# Minibinder mutants against a DUF2203 domain-containing protein

The target is a DUF2203 domain-containing protein from Planctomycetales.

Target sequence: MNATVPTPETSKRFFTPEEANKTLPLVRAIVGDIVSLYGEIRERRDRLADLTDRNSSHASEDDPYREEVEVMEASIYNDIERLQEFVSELTQLGIDLKDPEVGLIDFPGVSDGREVCLCWKLGEDSVDAWHEVDAGFAERQPLSALGETAEDL

Starting binder sequence, the first parent: QKEDEKEERKALFRKAMIILYRLFLLFGDDDDDDDDDGKEESDEFFELLVELVEKRDSEDAEDLLEKLVKLAKKLQ

Predicted starting complex, target first:
Amino acid sequence: MNATVPTPETSKRFFTPEEANKTLPLVRAIVGDIVSLYGEIRERRDRLADLTDRNSSHASEDDPYREEVEVMEASIYNDIERLQEFVSELTQLGIDLKDPEVGLIDFPGVSDGREVCLCWKLGEDSVDAWHEVDAGFAERQPLSALGETAEDL
Amino acid sequence: QKEDEKEERKALFRKAMIILYRLFLLFGDDDDDDDDDGKEESDEFFELLVELVEKRDSEDAEDLLEKLVKLAKKLQ
């Protein structure tokens, strides 16, 4: 990986904190849909596993659960496709999904001429935290430090 | 059937919302102070975008989308 030679076509759009915060009306809706659908997919997969375990002792010539399993499998496949579409919407906006379970995202940002991540999680009122590119949520810092970078230069 | 057609329509609306928001991020982030008229139109566009997101599942969404497309054409 050669960080000193940027790829010209890359999907990297860099955000200021102000730009990131202006996306939140749409991003909150997309991420909310992602978290909700991801949770439903997991619950349905768990229920499907229970149904197939309970049905394993049935010879399935006239299995009463066969139709229910097939409907649930079709629903799960459809919802996975929808989930992929929602994730693609974030990518089209230049935003990285980090955790679909809790709705964690990163906006590519810049501080002191280097790339950083502006971090946001579903339920937070604003984009008000950041971390280094090779760090994660646990290493988030307040944006007030990032804003001071521009003053210090 | 009808539910499938509604879901396809919602998917198309989401694509349009994404496109319009990308346009806003490219053009509506004009911080020049030399043109107050541009600020007013950009603010209206953003407010309509927020409203479209909030009402995306309602019958009002198509009218909002149409207004946004017309306003986007004026901003070009």
């Amino acid at each position: 990986m050669n960080a000193t030679v940027p790829t010209p076509e890359t999907s990297k759009r860099f955000f200021t904190p102000e730009e990131a915060n202006k996306t939140l009306p749409l991003v909150r809706a997309i991420v909310g849909d992602i978290v909700s659908l991801y949770g439903e997919i997991r619950e349905r997969r768990d229920r499907l596993a229970d149904l197939t375990d309970r049905n394993s002792s049935h010879a399935s010539e006239d299995d009463p659960y066969r139709e229910e399993v097939e409907v649930m499998e079709a629903s799960i496949y459809n919802d996975i496709e929808r989930l992929q579409e929602f994730v693609s919407e974030l990518t089209q906006l230049g935003i990285d999904l980090k955790d679909p379970e809790v709705g964690l995202i990163d906006f590519p940002g810049v501080s002191d001429g280097r790339e950083v991540c502006l971090c946001w999680k579903l339920g937070e009122d604003s984009v008000d935290a950041w971390h280094e590119v090779d760090a994660g949520f646990a290493e988030r810092q307040p944006l007030s430090a990032l804003g001071e970078t521009a003053e210090d230069l | 059937q009808k539910e499938d057609e509604k879901e396809e329509r919602k998917a198309l609306f989401r694509k349009a919302m994404i496109i319009l928001y990308r346009l806003f991020l490219l053009f509506g982030d004009d911080d020049d102070d030399d043109d107050d008229d541009g600020k007013e139109e950009s603010d209206e566009f953003f407010e309509l975008l927020v409203e479209l997101v909030e009402k995306r599942d309602s019958e009002d969404a198509e009218d909002l989308l149409e207004k946004l497309v017309k306003l986007a054409k004026k901003l070009q």

Every structure and every verdict on binding below is computed from a modelled interface; none is measured.

## The first helix, from Leu12 to Ile18

With alanine in place of Leu12, the binder is now predicted to bind the target less readily, so the parent stays. Leu12 lies on the binder's first helix and has no steady contact with the target, and neither does Ala12. Nearby, the binder's Arg14 picks up the target's Ile30 and Met17 picks up Leu26, while Ile18 loses Gln92. These contacts do not explain the decline. One possibility is that the larger nonpolar side chain supports the binder's own fold.

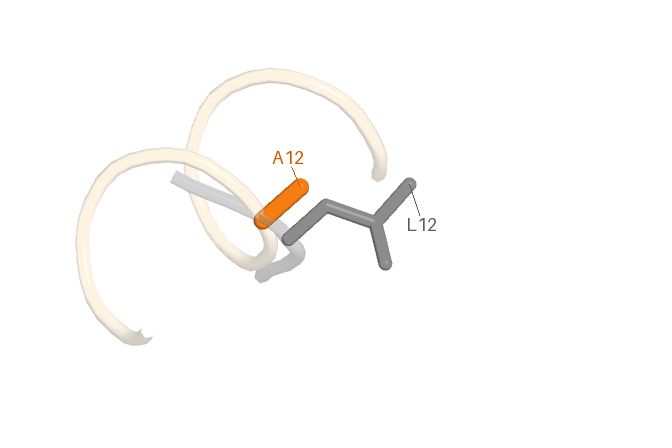
Close-up of alanine in place of Leu12, with the old side chain in gray, the new one in orange and blue reserved for target residues, none of which is close enough to be drawn. Dashes in these pictures mark polar contacts in a single prediction; the text counts only contacts that most of the models share.

Serine in place of Ile18, also on the first helix — predicted call: no real difference, and the parent is kept. In the parent, Ile18 rests against the target's Leu26, Glu89, Gln92 and Leu93. Ser18 is small and polar, and has only a faint touch on Gln92. The modelled pose also shifts, so the two interfaces are not directly comparable, and the contacts do not show what makes up for the lost packing.

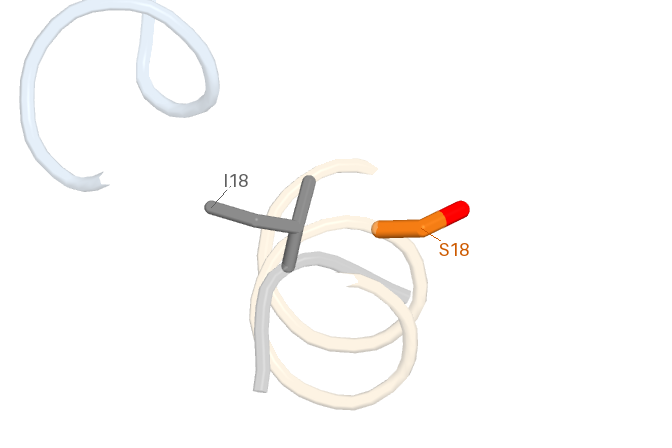
Close-up of serine in place of Ile18, with the old binder laid onto the new pose and no target residue close enough to be drawn.

For leucine in place of Ile18, the model expects binding to fall, and the parent is unchanged. Isoleucine's four neighbors on the target are the ones just described. Leu18 gives no reliable pose, so its own contacts cannot be read. Leucine is as nonpolar as isoleucine and equal in size, which suggests that the shape of the side chain matters here as well as its greasiness.

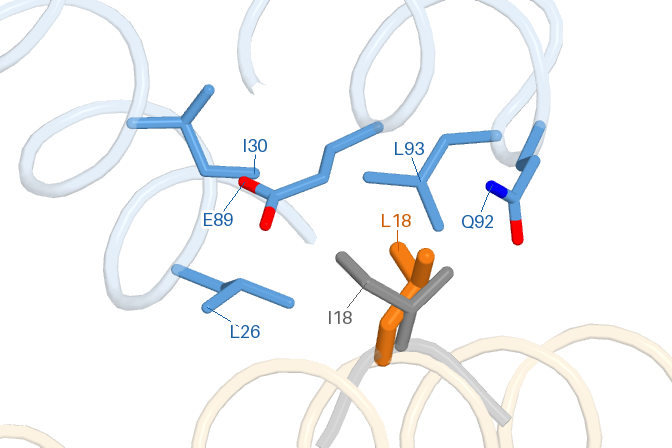
Close-up of leucine in place of Ile18, with the target's Leu26, Ile30, Glu89, Gln92 and Leu93 drawn.

The binder with lysine in place of Arg14 should, by prediction, bind the target far less avidly than the parent, which therefore stands. Arg14 forms salt bridges with the target's Asp33 and Glu89 and also lies against Phe86 and Glu89. The model cannot place the Lys14 mutant with confidence. Lysine keeps the positive charge, so charge alone is probably not enough; arginine's larger charged group is better suited to serving two acids at once.

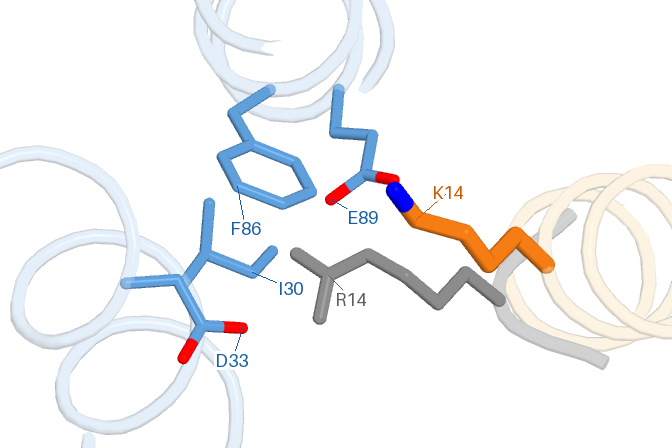
Close-up of lysine in place of Arg14, with the target's Ile30, Asp33, Phe86 and Glu89 drawn.

Once glutamine in place of Met17 is adopted, the binder is predicted to bind the target more loosely, so this edit is not carried forward. Met17 makes only a marginal contact with the target's Leu26, and the Gln17 mutant has no dependable pose to compare. A polar side chain is likely a poorer neighbor for a leucine than methionine is, though so slight a contact leaves room for other causes.

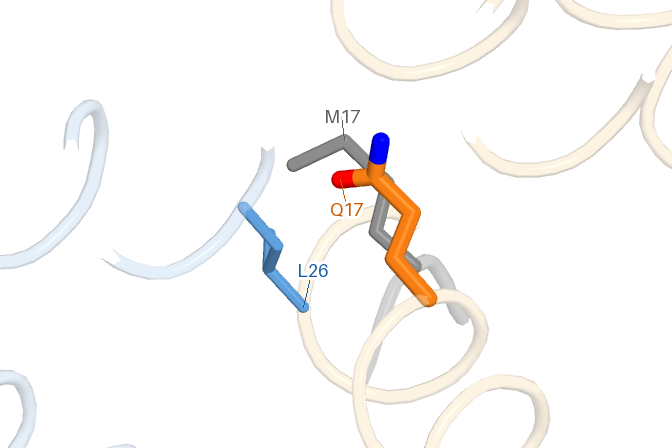
Close-up of glutamine in place of Met17, with the target's Leu26 drawn.

## Across both helices: Phe46, Arg14, Val50 and Tyr21

With aspartate in place of Phe46, on the binder's second helix, the binder is now predicted to bind the target far less readily, and the parent remains. Phe46 lies against the target's Lys22. An acid beside a lysine might look attractive, yet the Asp46 mutant yields no trustworthy pose. The likely loss is the broad aromatic surface, which a short charged side chain cannot replace.

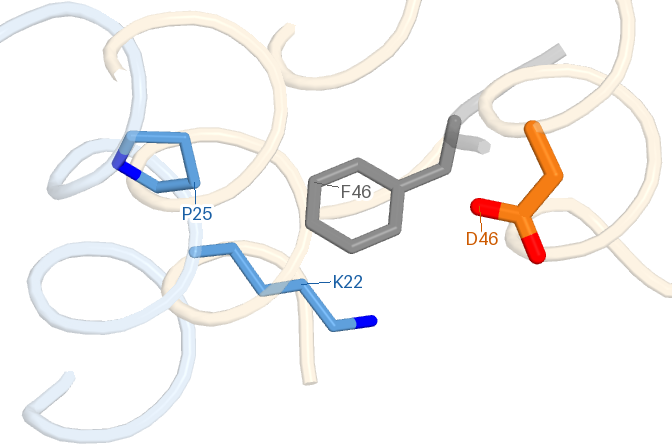
Close-up of aspartate in place of Phe46, with the mutant laid onto the earlier design's pose and the target's Lys22 and Pro25 drawn.

Asparagine in place of Arg14 — predicted call: far worse, with no change of parent. Arg14 is the residue that bridges the target's Asp33 and Glu89 while lying against Phe86. Asn14 is shorter and uncharged, so it cannot form a salt bridge with either acid, which probably accounts for much of the drop. The model finds no firm pose for this mutant.

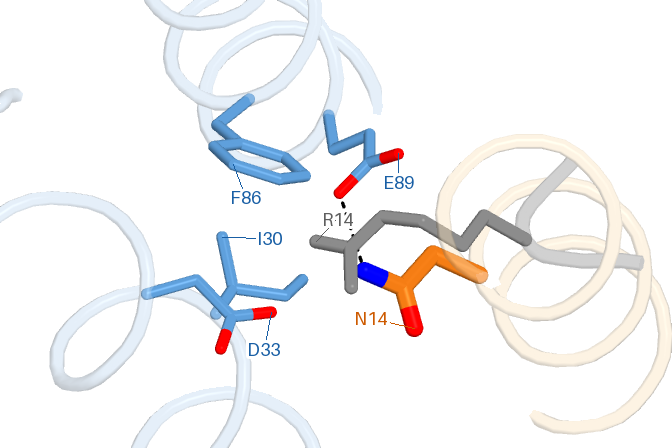
Close-up of asparagine in place of Arg14, with the target's Ile30, Asp33, Phe86 and Glu89 drawn.

For leucine in place of Val50, on the second helix, the model expects binding to fall sharply, and the parent is retained. Val50 sits against the target's Pro25. Leu50 is also nonpolar but larger, and its pose is too uncertain to show where it goes. The added bulk may be hard to fit beside the proline.

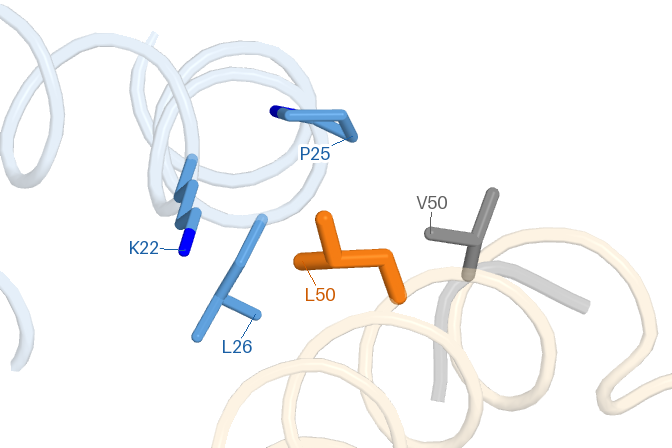
Close-up of leucine in place of Val50, with the target's Lys22, Pro25 and Leu26 drawn.

The binder with isoleucine in place of Tyr21 should, by prediction, bind the target far less avidly than the parent, which is kept. Tyr21, on the first helix, does two jobs: its side chain hydrogen-bonds to the backbone of the target's Lys22, and it packs against Leu26. Ile21 could still offer a greasy surface but has no group to make that hydrogen bond, a likely reason for the fall. Its pose is not well defined.

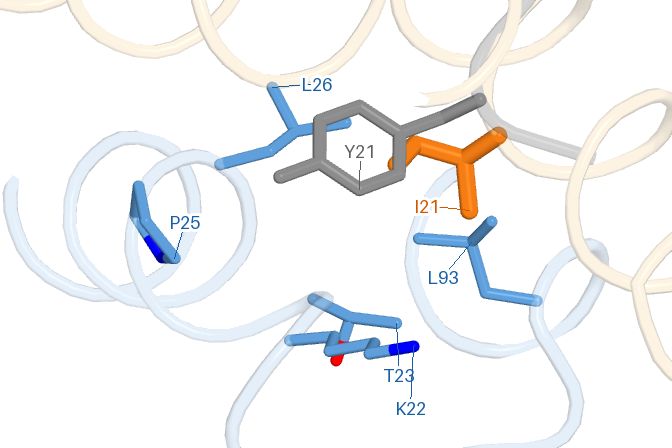
Close-up of isoleucine in place of Tyr21, with the target's Lys22, Thr23, Pro25, Leu26 and Leu93 drawn.

Once tyrosine in place of Phe46 is adopted, the binder is predicted to bind the target far more tightly, and this mutant becomes the new parent. Tyr46 keeps the packing against the target's Lys22 that Phe46 had, and adds a side-chain hydrogen bond to that residue's backbone. The gain plausibly comes from the added hydroxyl, since the aromatic ring is present in both.

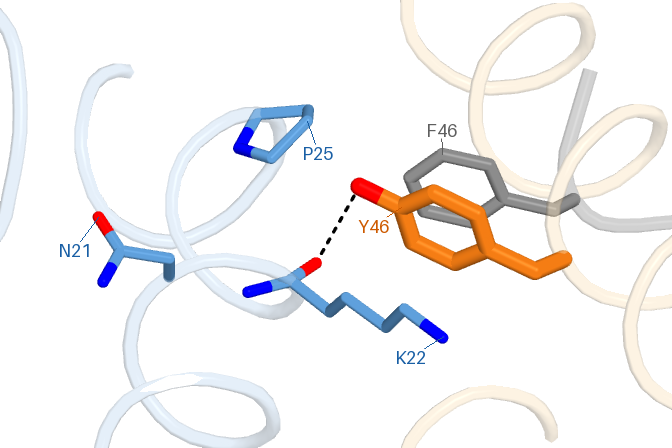
Close-up of tyrosine in place of Phe46, with the target's Asn21, Lys22 and Pro25 drawn.

## Ile18, and Leu25 beside the target's loop

With valine in place of Ile18, now alongside Tyr46, the binder is predicted to bind the target more readily, and the edit is carried forward into a new parent. Val18 holds on to the target's Glu89, Gln92 and Leu93 but gives up Leu26. Meanwhile the binder's Arg14 gains Ile30 and loses Phe86. The count of neighbors does not account for the improvement; a slightly smaller nonpolar side chain may simply fit better.

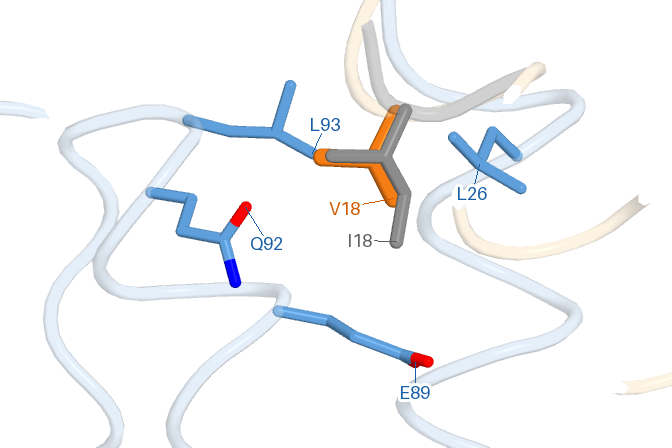
Close-up of valine in place of Ile18, with the target's Leu26, Glu89, Gln92 and Leu93 drawn.

Asparagine in place of Leu25 — predicted call: far worse, so the parent with Val18 and Tyr46 stays. In this parent, Leu25 on the first helix packs against Arg13 and Phe15 in a target loop and against Thr23 on a target helix. Asn25 has no confidently modelled pose. A polar side chain probably makes a poor partner for Phe15 in particular.

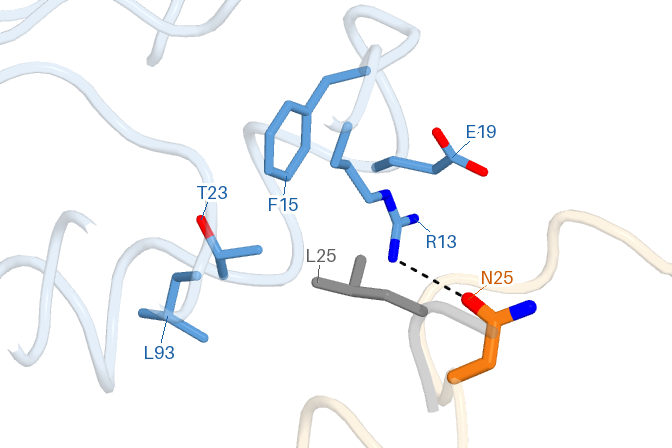
Close-up of asparagine in place of Leu25, with the target's Arg13, Phe15, Glu19, Thr23 and Leu93 drawn.

## The second helix, from Glu41 to Val53

For leucine in place of Glu41, the model expects binding to hold at about the same level, and the parent is unchanged. Neither Glu41 nor Leu41 has a steady contact with the target. Exchanging a charged side chain for a nonpolar one has little visible effect, which fits a position away from the interface.

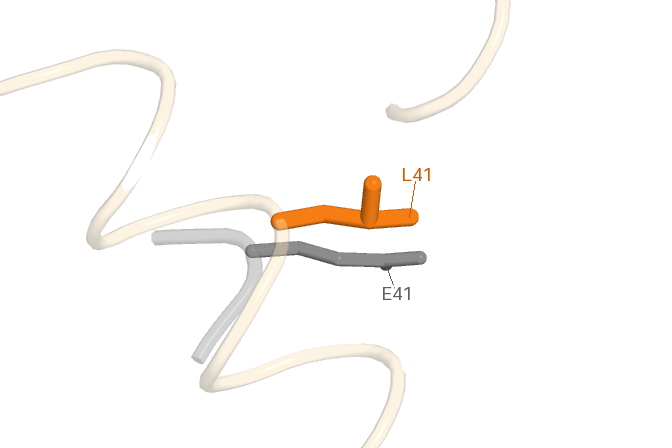
Close-up of leucine in place of Glu41, with no target residue close enough to be drawn.

The binder with leucine in place of Val50, tried again in the present parent, should by prediction bind the target far less avidly, and valine stays. This time the pose is readable: Leu50 still packs against the target's Pro25, just as Val50 does. What disappears is the hydrogen bond from the binder's Tyr21 to the backbone of Lys22. The larger side chain may disturb its surroundings even while keeping its own contact.

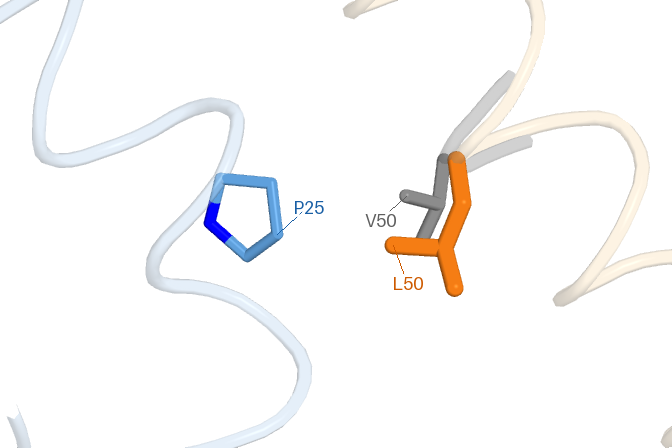
Close-up of leucine in place of Val50 in the later parent, with the target's Pro25 drawn.

Once alanine in place of Val53 is adopted, the binder is predicted to bind the target much more loosely, so the edit is dropped. Val53 lies against the target's Pro25 and Leu26. Ala53 is nonpolar too, but smaller, and probably leaves part of that surface uncovered. The model offers no secure pose to confirm this.

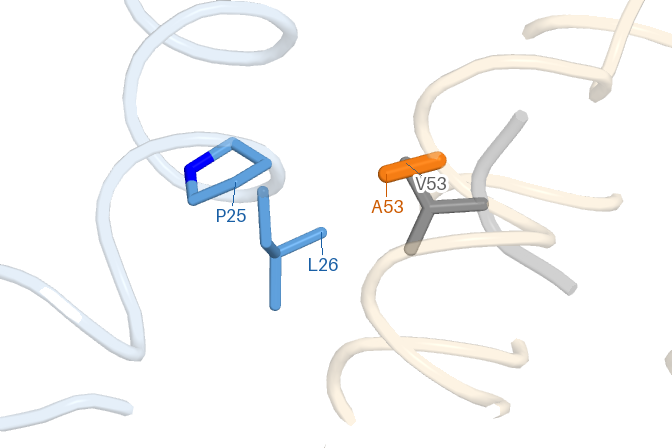
Close-up of alanine in place of Val53, with the target's Pro25 and Leu26 drawn.

## The first helix at Leu25 and Phe24

With glycine in place of Leu25, the binder is now predicted to bind the target far less readily, and the parent stands. Leucine's packing against the target's Arg13, Phe15 and Thr23 depends on a side chain that glycine lacks. Glycine also tends to loosen a helix, so lost contact and lost rigidity cannot be told apart, especially without a reliable pose.

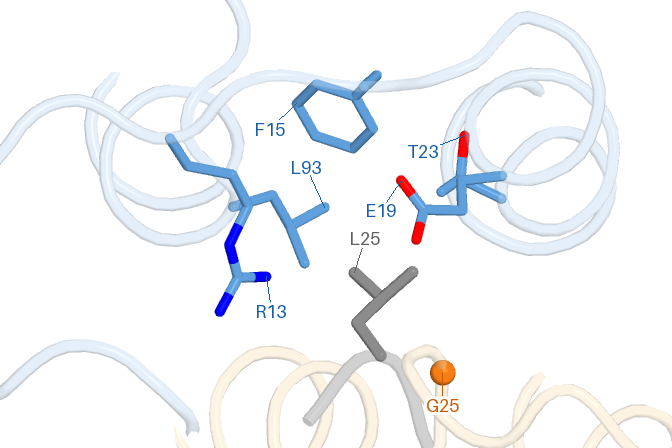
Close-up of glycine in place of Leu25, with the target's Arg13, Phe15, Glu19, Thr23 and Leu93 drawn.

Glutamine in place of Phe24 — predicted call: far worse, and the parent is kept. Phe24 packs against the target's Lys22, whereas Gln24 only grazes it. The hydrogen bonds from the binder's Tyr21 and Tyr46 to the backbone of Lys22 vanish as well. The aromatic side chain may help hold this shared contact together.

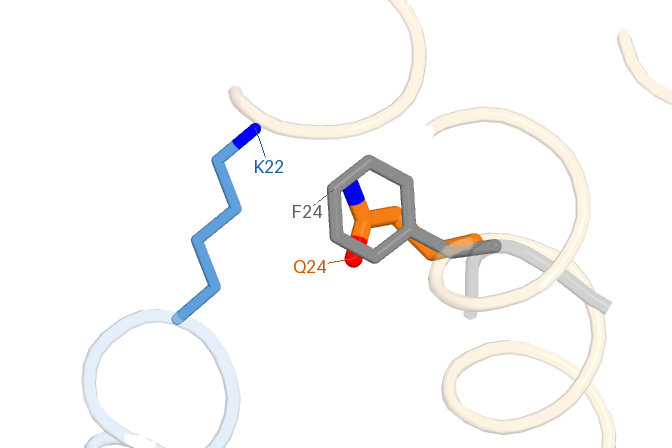
Close-up of glutamine in place of Phe24, with the target's Lys22 drawn.

## The resulting design

The best design overall is the parent carrying Tyr46 and Val18, predicted to bind far better than the starting binder.

Final binder sequence: QKEDEKEERKALFRKAMVILYRLFLLFGDDDDDDDDDGKEESDEFYELLVELVEKRDSEDAEDLLEKLVKLAKKLQ

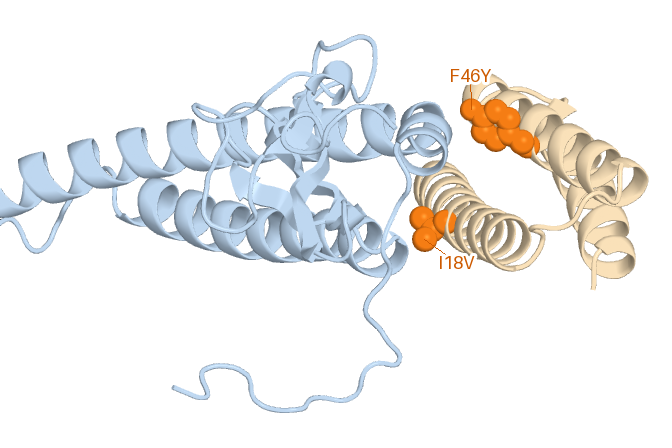
The whole final complex, with the target in pale blue, the binder in pale orange and the side chains that differ from the start as orange spheres.

## What this target wants from a binder

The predictions favor an aromatic cluster around the target's Lys22. Position 46 does best with tyrosine, which both packs and hydrogen-bonds; phenylalanine is weaker and aspartate far worse. Tyrosine at 21 and phenylalanine at 24 also appear important, since isoleucine and glutamine there are strongly disfavored.

The acids Asp33 and Glu89 call for arginine at position 14. Lysine does not substitute for it, so a positive charge by itself is not a safe goal.

Along Pro25 and Leu26, the predictions favor valine at 50 and 53: leucine is too much at the first, alanine too little at the second. Leucine at 25 suits the Arg13, Phe15 and Thr23 surface, where asparagine and glycine both fail by prediction.

Position 18 is subtler. Valine is favored over isoleucine, serine roughly matches isoleucine in a different pose, and leucine is worse, so contact counts are a poor guide there. Methionine at 17 is preferred to glutamine despite its slight contact. Leucine at 12 matters without touching the target, while position 41 tolerates change.

The choices to avoid are polar replacements within the packed surface, and the assumption that a similar side chain will do the same job.